The target was RlpA, a bacterial endolytic transglycosylase that cleaves the glycan strands of peptidoglycan.

Target sequence: MLPTPAAPSLELDIEPIAGGVASYYGRHLAGARTASGQRFNPDALTCAHRTLAFGTKVQVTNPANGESVVVTVNDRGPFHGNRVIDLSHAAAEEIGILGKGSSKVELAVLND

Starting minibinder, 89 residues: MTEEEFLEELKKRVDKDVASLGLKVVIIDPIIGTSVADVMEMSIEELADAMVKAIKEMKEEGEELSKPKFIKVEGPKGPLYLRVDFERR

Predicted structure:
């Protein structure tokens, strides 16, 4: 037994990070090479972030509707404007921002 | 010229050329593996002209320009990818 039978969050270590405006990549960008060297797959749950290591898992929450998705960082950016994260098309669809094009989100890193 | 200054000038140039289509450019941002340094290897004139051409083609094809648009431009070292946000005028 672990010496610290902590709350359910012990199994999923979530660290809030700076949130802000999220947007997304369109599906027609499929196959373009991201900064990680991976090909963009609009149906995978991925994101672009300025500084988080590639492979980092990030929980993205749209507080307007309460929807959340976990994405994996595979690209750099967004570099300008007030956006803090760009989501794959699938991730944007899961948290309901495709219609608006962008929305404010809360971010947390998942430390496994 | 700083990266912010370059993008602001690029935005102004594209905005001017699409105003006749009833569009206002809100932001231009390099995306998907493209850095601002990459796009700065093109002149603002060349890049703006390529972007305006792509935007006009999207408009002629009836694309809904209220959503972000994603433009591929052939640069000196390969494809450059840019996002453009519009508002209606």

The site on RlpA included a largely hydrophobic patch formed by Y25, L29, A32 and F40, bordered by Y24, G26 and H28. Nearby ran a loop carrying D75, F79, H80 and R83. All structures, contacts and binding outcomes described here were computational predictions, not measurements. Each round made substitutions in the best binder so far, called the parent sequence.

## Round 1: F70L

F70, on the binder's second strand, lay against target Y24, Y25, G26, H28 and L29 and made a backbone hydrogen bond to H28. Substitution with leucine was predicted to be damaging. The variant could not be placed reliably on the target, perhaps because leucine covered less surface without offering a polar interaction in return. The parent sequence was retained.

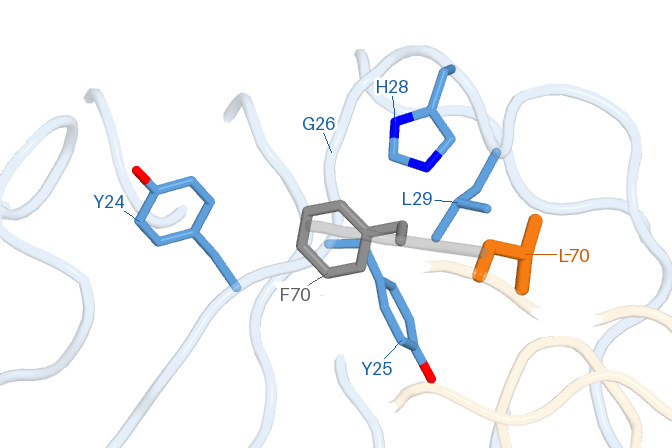
F70L beside target Y24, Y25, G26, H28 and L29, with the old side chain gray, the new one orange and target residues blue. Here and below, any dashes link polar atoms that lie close in one sampled model; the text goes by what most predictions agree on, which may be fewer bonds.

## Round 2: F70Y

Tyrosine added a hydroxyl to the same ring beside target H28 and L29. This substitution was also predicted to be damaging and was dropped. No dependable binding pose emerged, though the longer, rigid side chain may have fitted poorly.

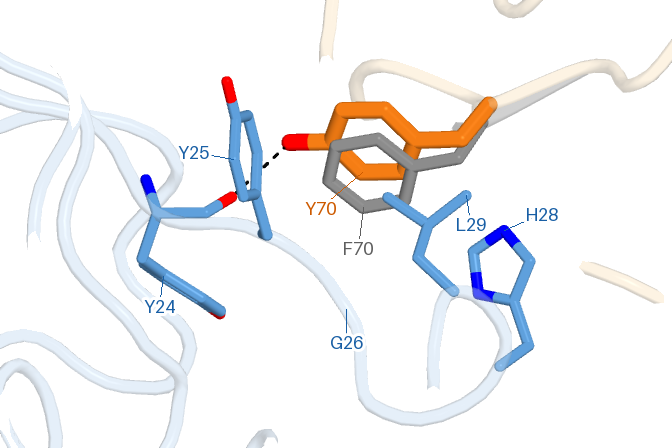
F70Y with target Y24, Y25, G26, H28 and L29.

## Round 3: I32R and F70A

Binder loop residue I32, which touched target Y25, L29, A32 and F40, became arginine, while F70 gave up its ring for alanine's methyl group. Predicted to be damaging, the pair was discarded. Its placement was uncertain, and either a charge on the hydrophobic patch or lost packing at position 70 could have been responsible.

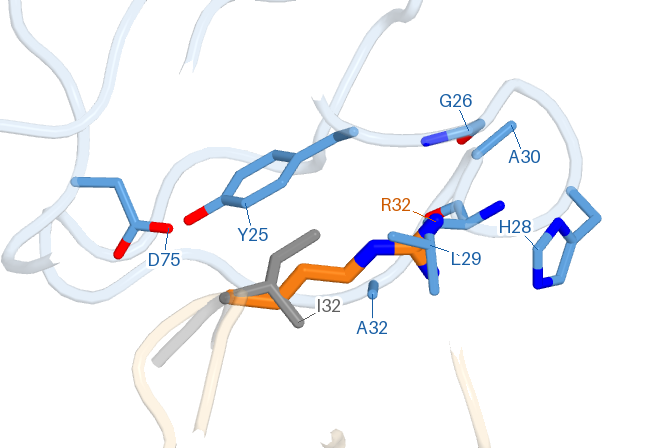
I32R, overlaid on the parent's pose, with target residues including Y25, L29, A32 and D75.

## Round 4: L7I and Y81S

L7, in the binder's first helix, contacted target H80, and Y81, on its third strand, covered target L29 and A32. Changing them to isoleucine and serine was predicted to be damaging, so the parent sequence stood. No reliable complex was obtained. Serine probably left hydrophobic surface uncovered, but the β-branched isoleucine might also have disturbed the helix.

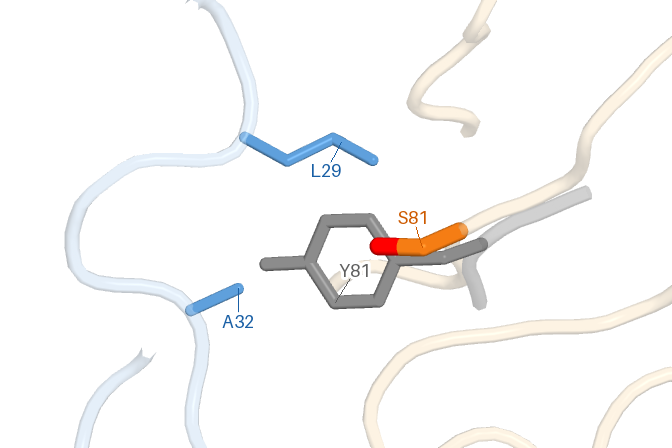
Y81S with target L29 and A32.

## Round 5: I27D

I27, on the binder's first strand, only grazed target H80 and G81. Aspartate was predicted to be tolerated, with no clear gain, and was not adopted. It grazed the same residues, suggesting that neither side chain contributed much in this parent sequence.

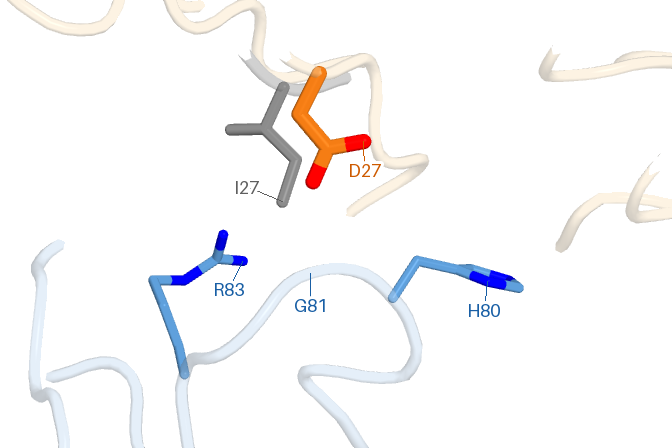
I27D with target H80, G81 and R83.

## Round 6: K67V

Binder loop residue K67 made glancing contact with target L98 and G99. The prediction for valine was neutral, and lysine stayed. Valine brushed only target G99, as might be expected of a peripheral position. Binder D29 gained a hydrogen bond to the target F79 backbone without evident benefit.

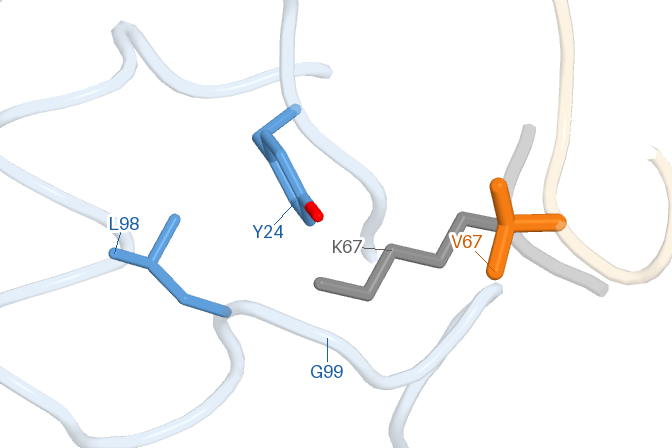
K67V with target Y24, L98 and G99.

## Round 7: R83M

The binder's R83, on its third strand, hydrogen-bonded to target S23 and rested against the target's own R83 despite their like charges. Methionine was predicted to be damaging and was rejected. The variant had no well-defined pose. Arginine's hydrogen bonding may have been worth more than relief from charge repulsion.

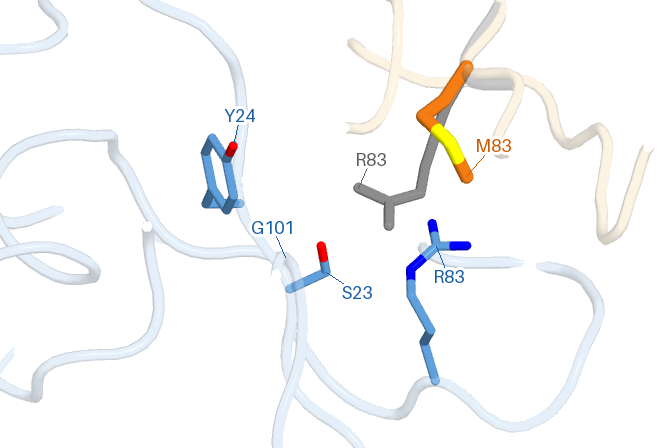
R83M, overlaid on the parent's pose, with target S23, Y24, R83 and G101.

## Round 8: F70E

Glutamate replaced the binder ring that lay across target Y24, Y25, G26, H28 and L29. The substitution was predicted to be strongly advantageous and entered the parent sequence. E70 hydrogen-bonded to target H28 and the G26 backbone while still packing against H28 and L29. This edge of the patch apparently suited a flexible hydrogen-bond acceptor better than a ring or a purely aliphatic group.

Elsewhere, binder D29 and P30 settled against target F79, and D29 hydrogen-bonded to its backbone. D29 lost its salt bridge to target R83, and binder V36 lost its packing against target H80.

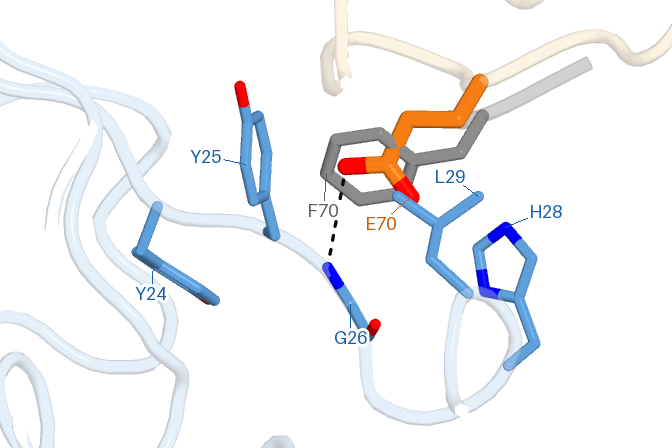
F70E with target Y24, Y25, G26, H28 and L29.

## Round 9: I32L

Binder I32 sat on the hydrophobic patch and made a backbone hydrogen bond to target Y25. Its isomer leucine was predicted to be damaging and was not kept. L32 preserved those contacts, but binder E70 lost its bond to the target G26 backbone. Moving the side-chain branch may have shifted the neighbouring interface.

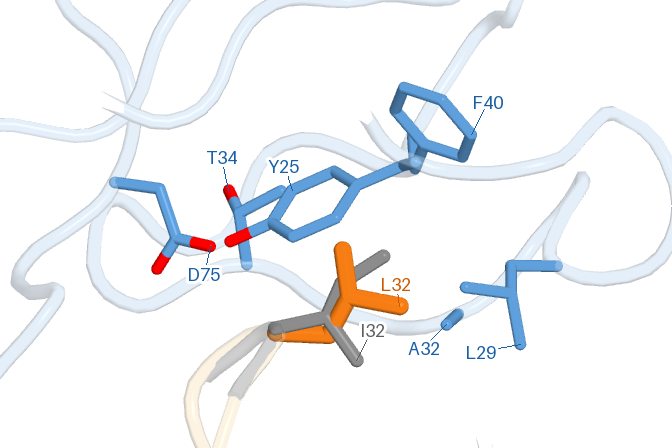
I32L with target Y25, L29, A32, T34, F40 and D75.

## Round 10: D29E and R83K

Binder D29, on the first strand, contacted target F79 and H80 and hydrogen-bonded to their backbones, while binder R83 now formed a salt bridge with target D86. Substituting glutamate and lysine was predicted to be severely damaging, leaving the parent sequence unchanged. No trustworthy pose was found. Since both charges were conserved, side-chain length or hydrogen-bond geometry probably mattered at one or both positions.

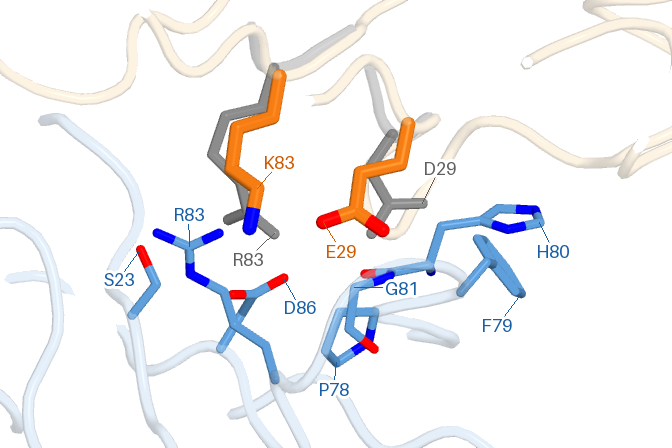
D29E and R83K, overlaid on the parent's pose, with target residues including F79, H80, R83 and D86.

## Round 11: D29V and I32Y

Valine replaced the binder aspartate that held the backbone of target F79 and H80, and tyrosine replaced the isoleucine on the hydrophobic patch. Together they were predicted to be highly damaging, and neither was retained. The binding pose was unresolved. Valine lacks side-chain hydrogen bonding and tyrosine may have crowded the patch, but their effects could not be separated.

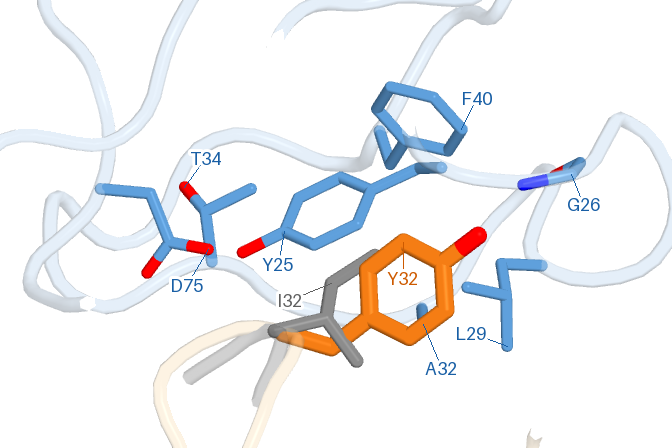
I32Y, overlaid on the parent's pose, with target residues including Y25, L29, A32 and F40.

## Round 12: D85A

D85, on the binder's third strand, formed a salt bridge with target R83. Truncation to alanine was predicted to be severely damaging, so aspartate remained. The variant could not be positioned with confidence. Removing the carboxylate plausibly left the closely spaced arginines of binder and target with too little compensating charge.

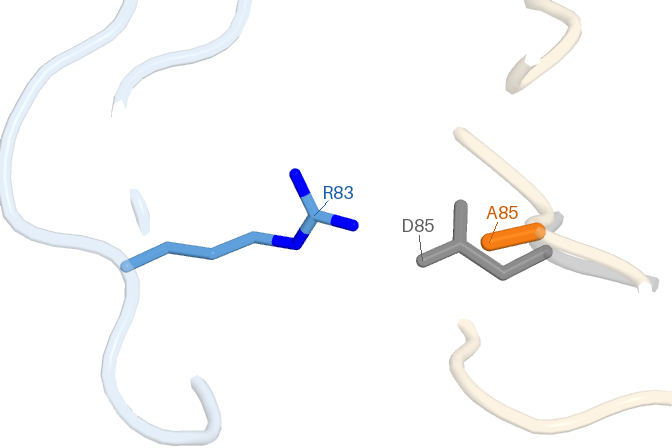
D85A with target R83.

## Round 13: I27D

With E70 now in the parent sequence, binder I27 lightly touched target H80, G81 and R83. Aspartate was predicted to be advantageous this time and was carried forward. D27 packed against target H80 and hydrogen-bonded to it, and binder D29 regained its salt bridge to target R83 as binder D85 lost its own. Binder R83 gave up its bridge to target D86, instead contacting target R83 and hydrogen-bonding to the G101 backbone. The contrast with round 5 suggested that F70E had adjusted the interface enough for D27 to engage.

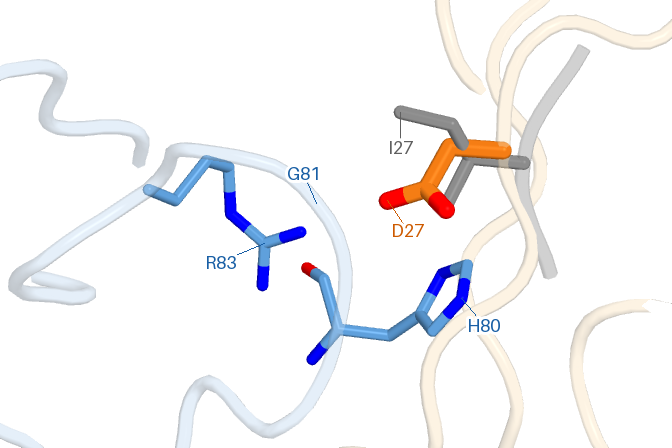
I27D with target H80, G81 and R83.

## Round 14: I32L

Binder I32 still contacted target Y25, L29, A32 and F40 when leucine was tried alongside D27. The substitution was predicted to be strongly damaging and was discarded. L32 kept these contacts and added a backbone hydrogen bond to target D75, while packing between the two R83 residues was lost. These small changes did not explain so large an effect.

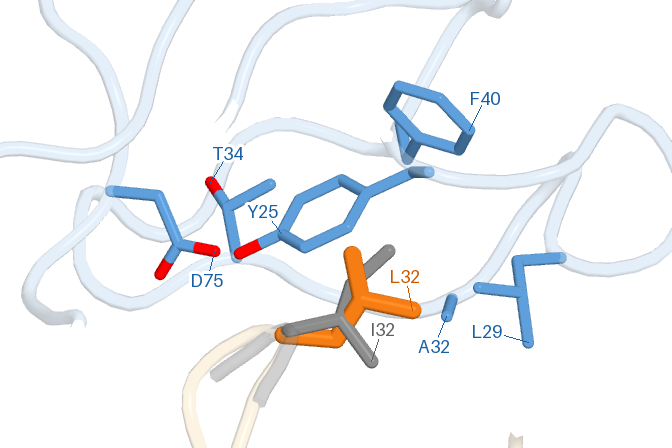
I32L with target Y25, L29, A32, T34, F40 and D75.

## Round 15: E70Y

Binder E70 hydrogen-bonded to target H28 and the G26 backbone. Tyrosine in its place was predicted to be highly damaging, and glutamate was kept. Y70 still lay against target H28 and L29 and bonded to the Y24 backbone, but both original hydrogen bonds disappeared, as did binder P30's packing against target F79. A hydroxyl on a rigid ring apparently could not stand in for the carboxylate.

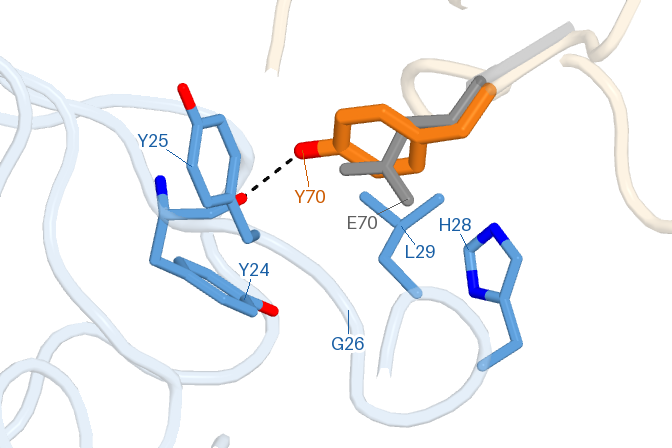
E70Y with target Y24, Y25, G26, H28 and L29.

## Round 16: E64D

E64 lay in a binder loop with no persistent target contact. Shortening it to aspartate was predicted to be advantageous, giving a new parent sequence. D64 made no persistent contact either, so the interface offered no explanation, although an effect on loop conformation was possible.

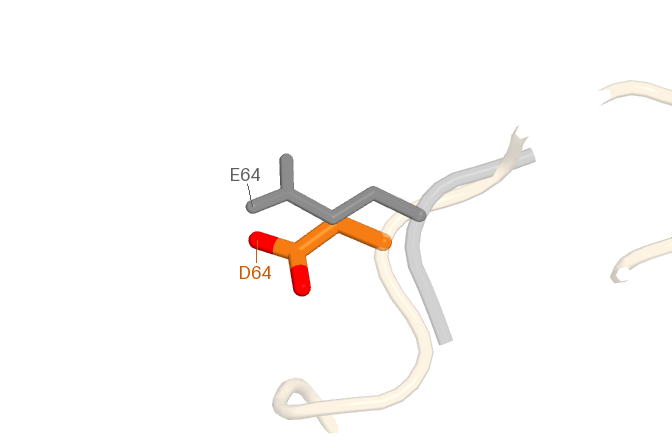
E64D, with no target residue close enough to be drawn.

## Round 17: T2S and I28V

T2, near the binder's amino terminus, had no lasting target contact, and I28, on its first strand, just brushed target H80. Serine and valine at these positions were together predicted to be advantageous, and both were adopted. Their contacts were unchanged, leaving the gain unexplained and attributable to neither alone.

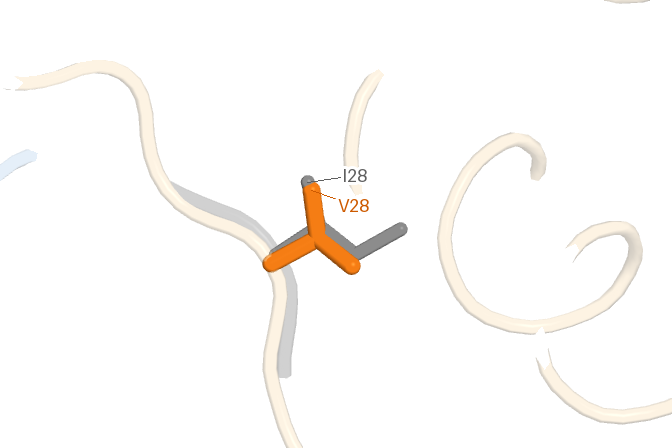
I28V, with no target residue close enough to be drawn.

## The resulting design

The best design combined T2S, I27D, I28V, E64D and F70E, and was predicted to be a large improvement on the start, with a confidently modelled interface.

Final sequence: MSEEEFLEELKKRVDKDVASLGLKVVDVDPIIGTSVADVMEMSIEELADAMVKAIKEMKEEGEDLSKPKEIKVEGPKGPLYLRVDFERR

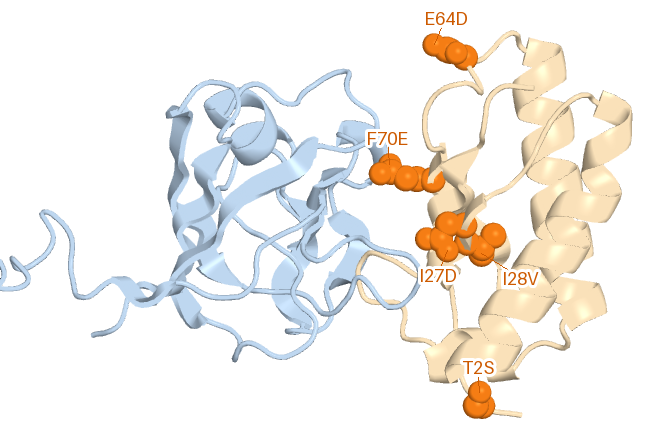
The final complex, with the target pale blue, the binder pale orange and side chains that differ from the start as orange spheres.

The predictions favored a closely fitted hydrophobic centre flanked by carboxylates. Binder I32 covered target Y25, L29, A32 and F40, supported by binder I31 and Y81 and by backbone hydrogen bonds from I32 and G33 to target Y25 and D75, respectively. On one flank, glutamate was preferred at binder position 70, where it reached target G26 and H28. On the other, aspartates at positions 27 and 29 between them engaged target F79, H80 and R83, although D27 helped only once E70 was present. Binder L7, E8, P30 and V36 added contacts to that loop, and arginine at position 83 hydrogen-bonded to target S23 and G101.

The predictions disfavored leucine at binder position 32, leucine or tyrosine at 70, methionine at 83 and alanine at 85. Paired substitutions gave less specific warnings against enlarging I32, shrinking Y81 or replacing D29. Conserving charge or hydrophobicity was not enough at the central positions: predicted binding also appeared to depend on side-chain length, branching and hydrogen-bond geometry.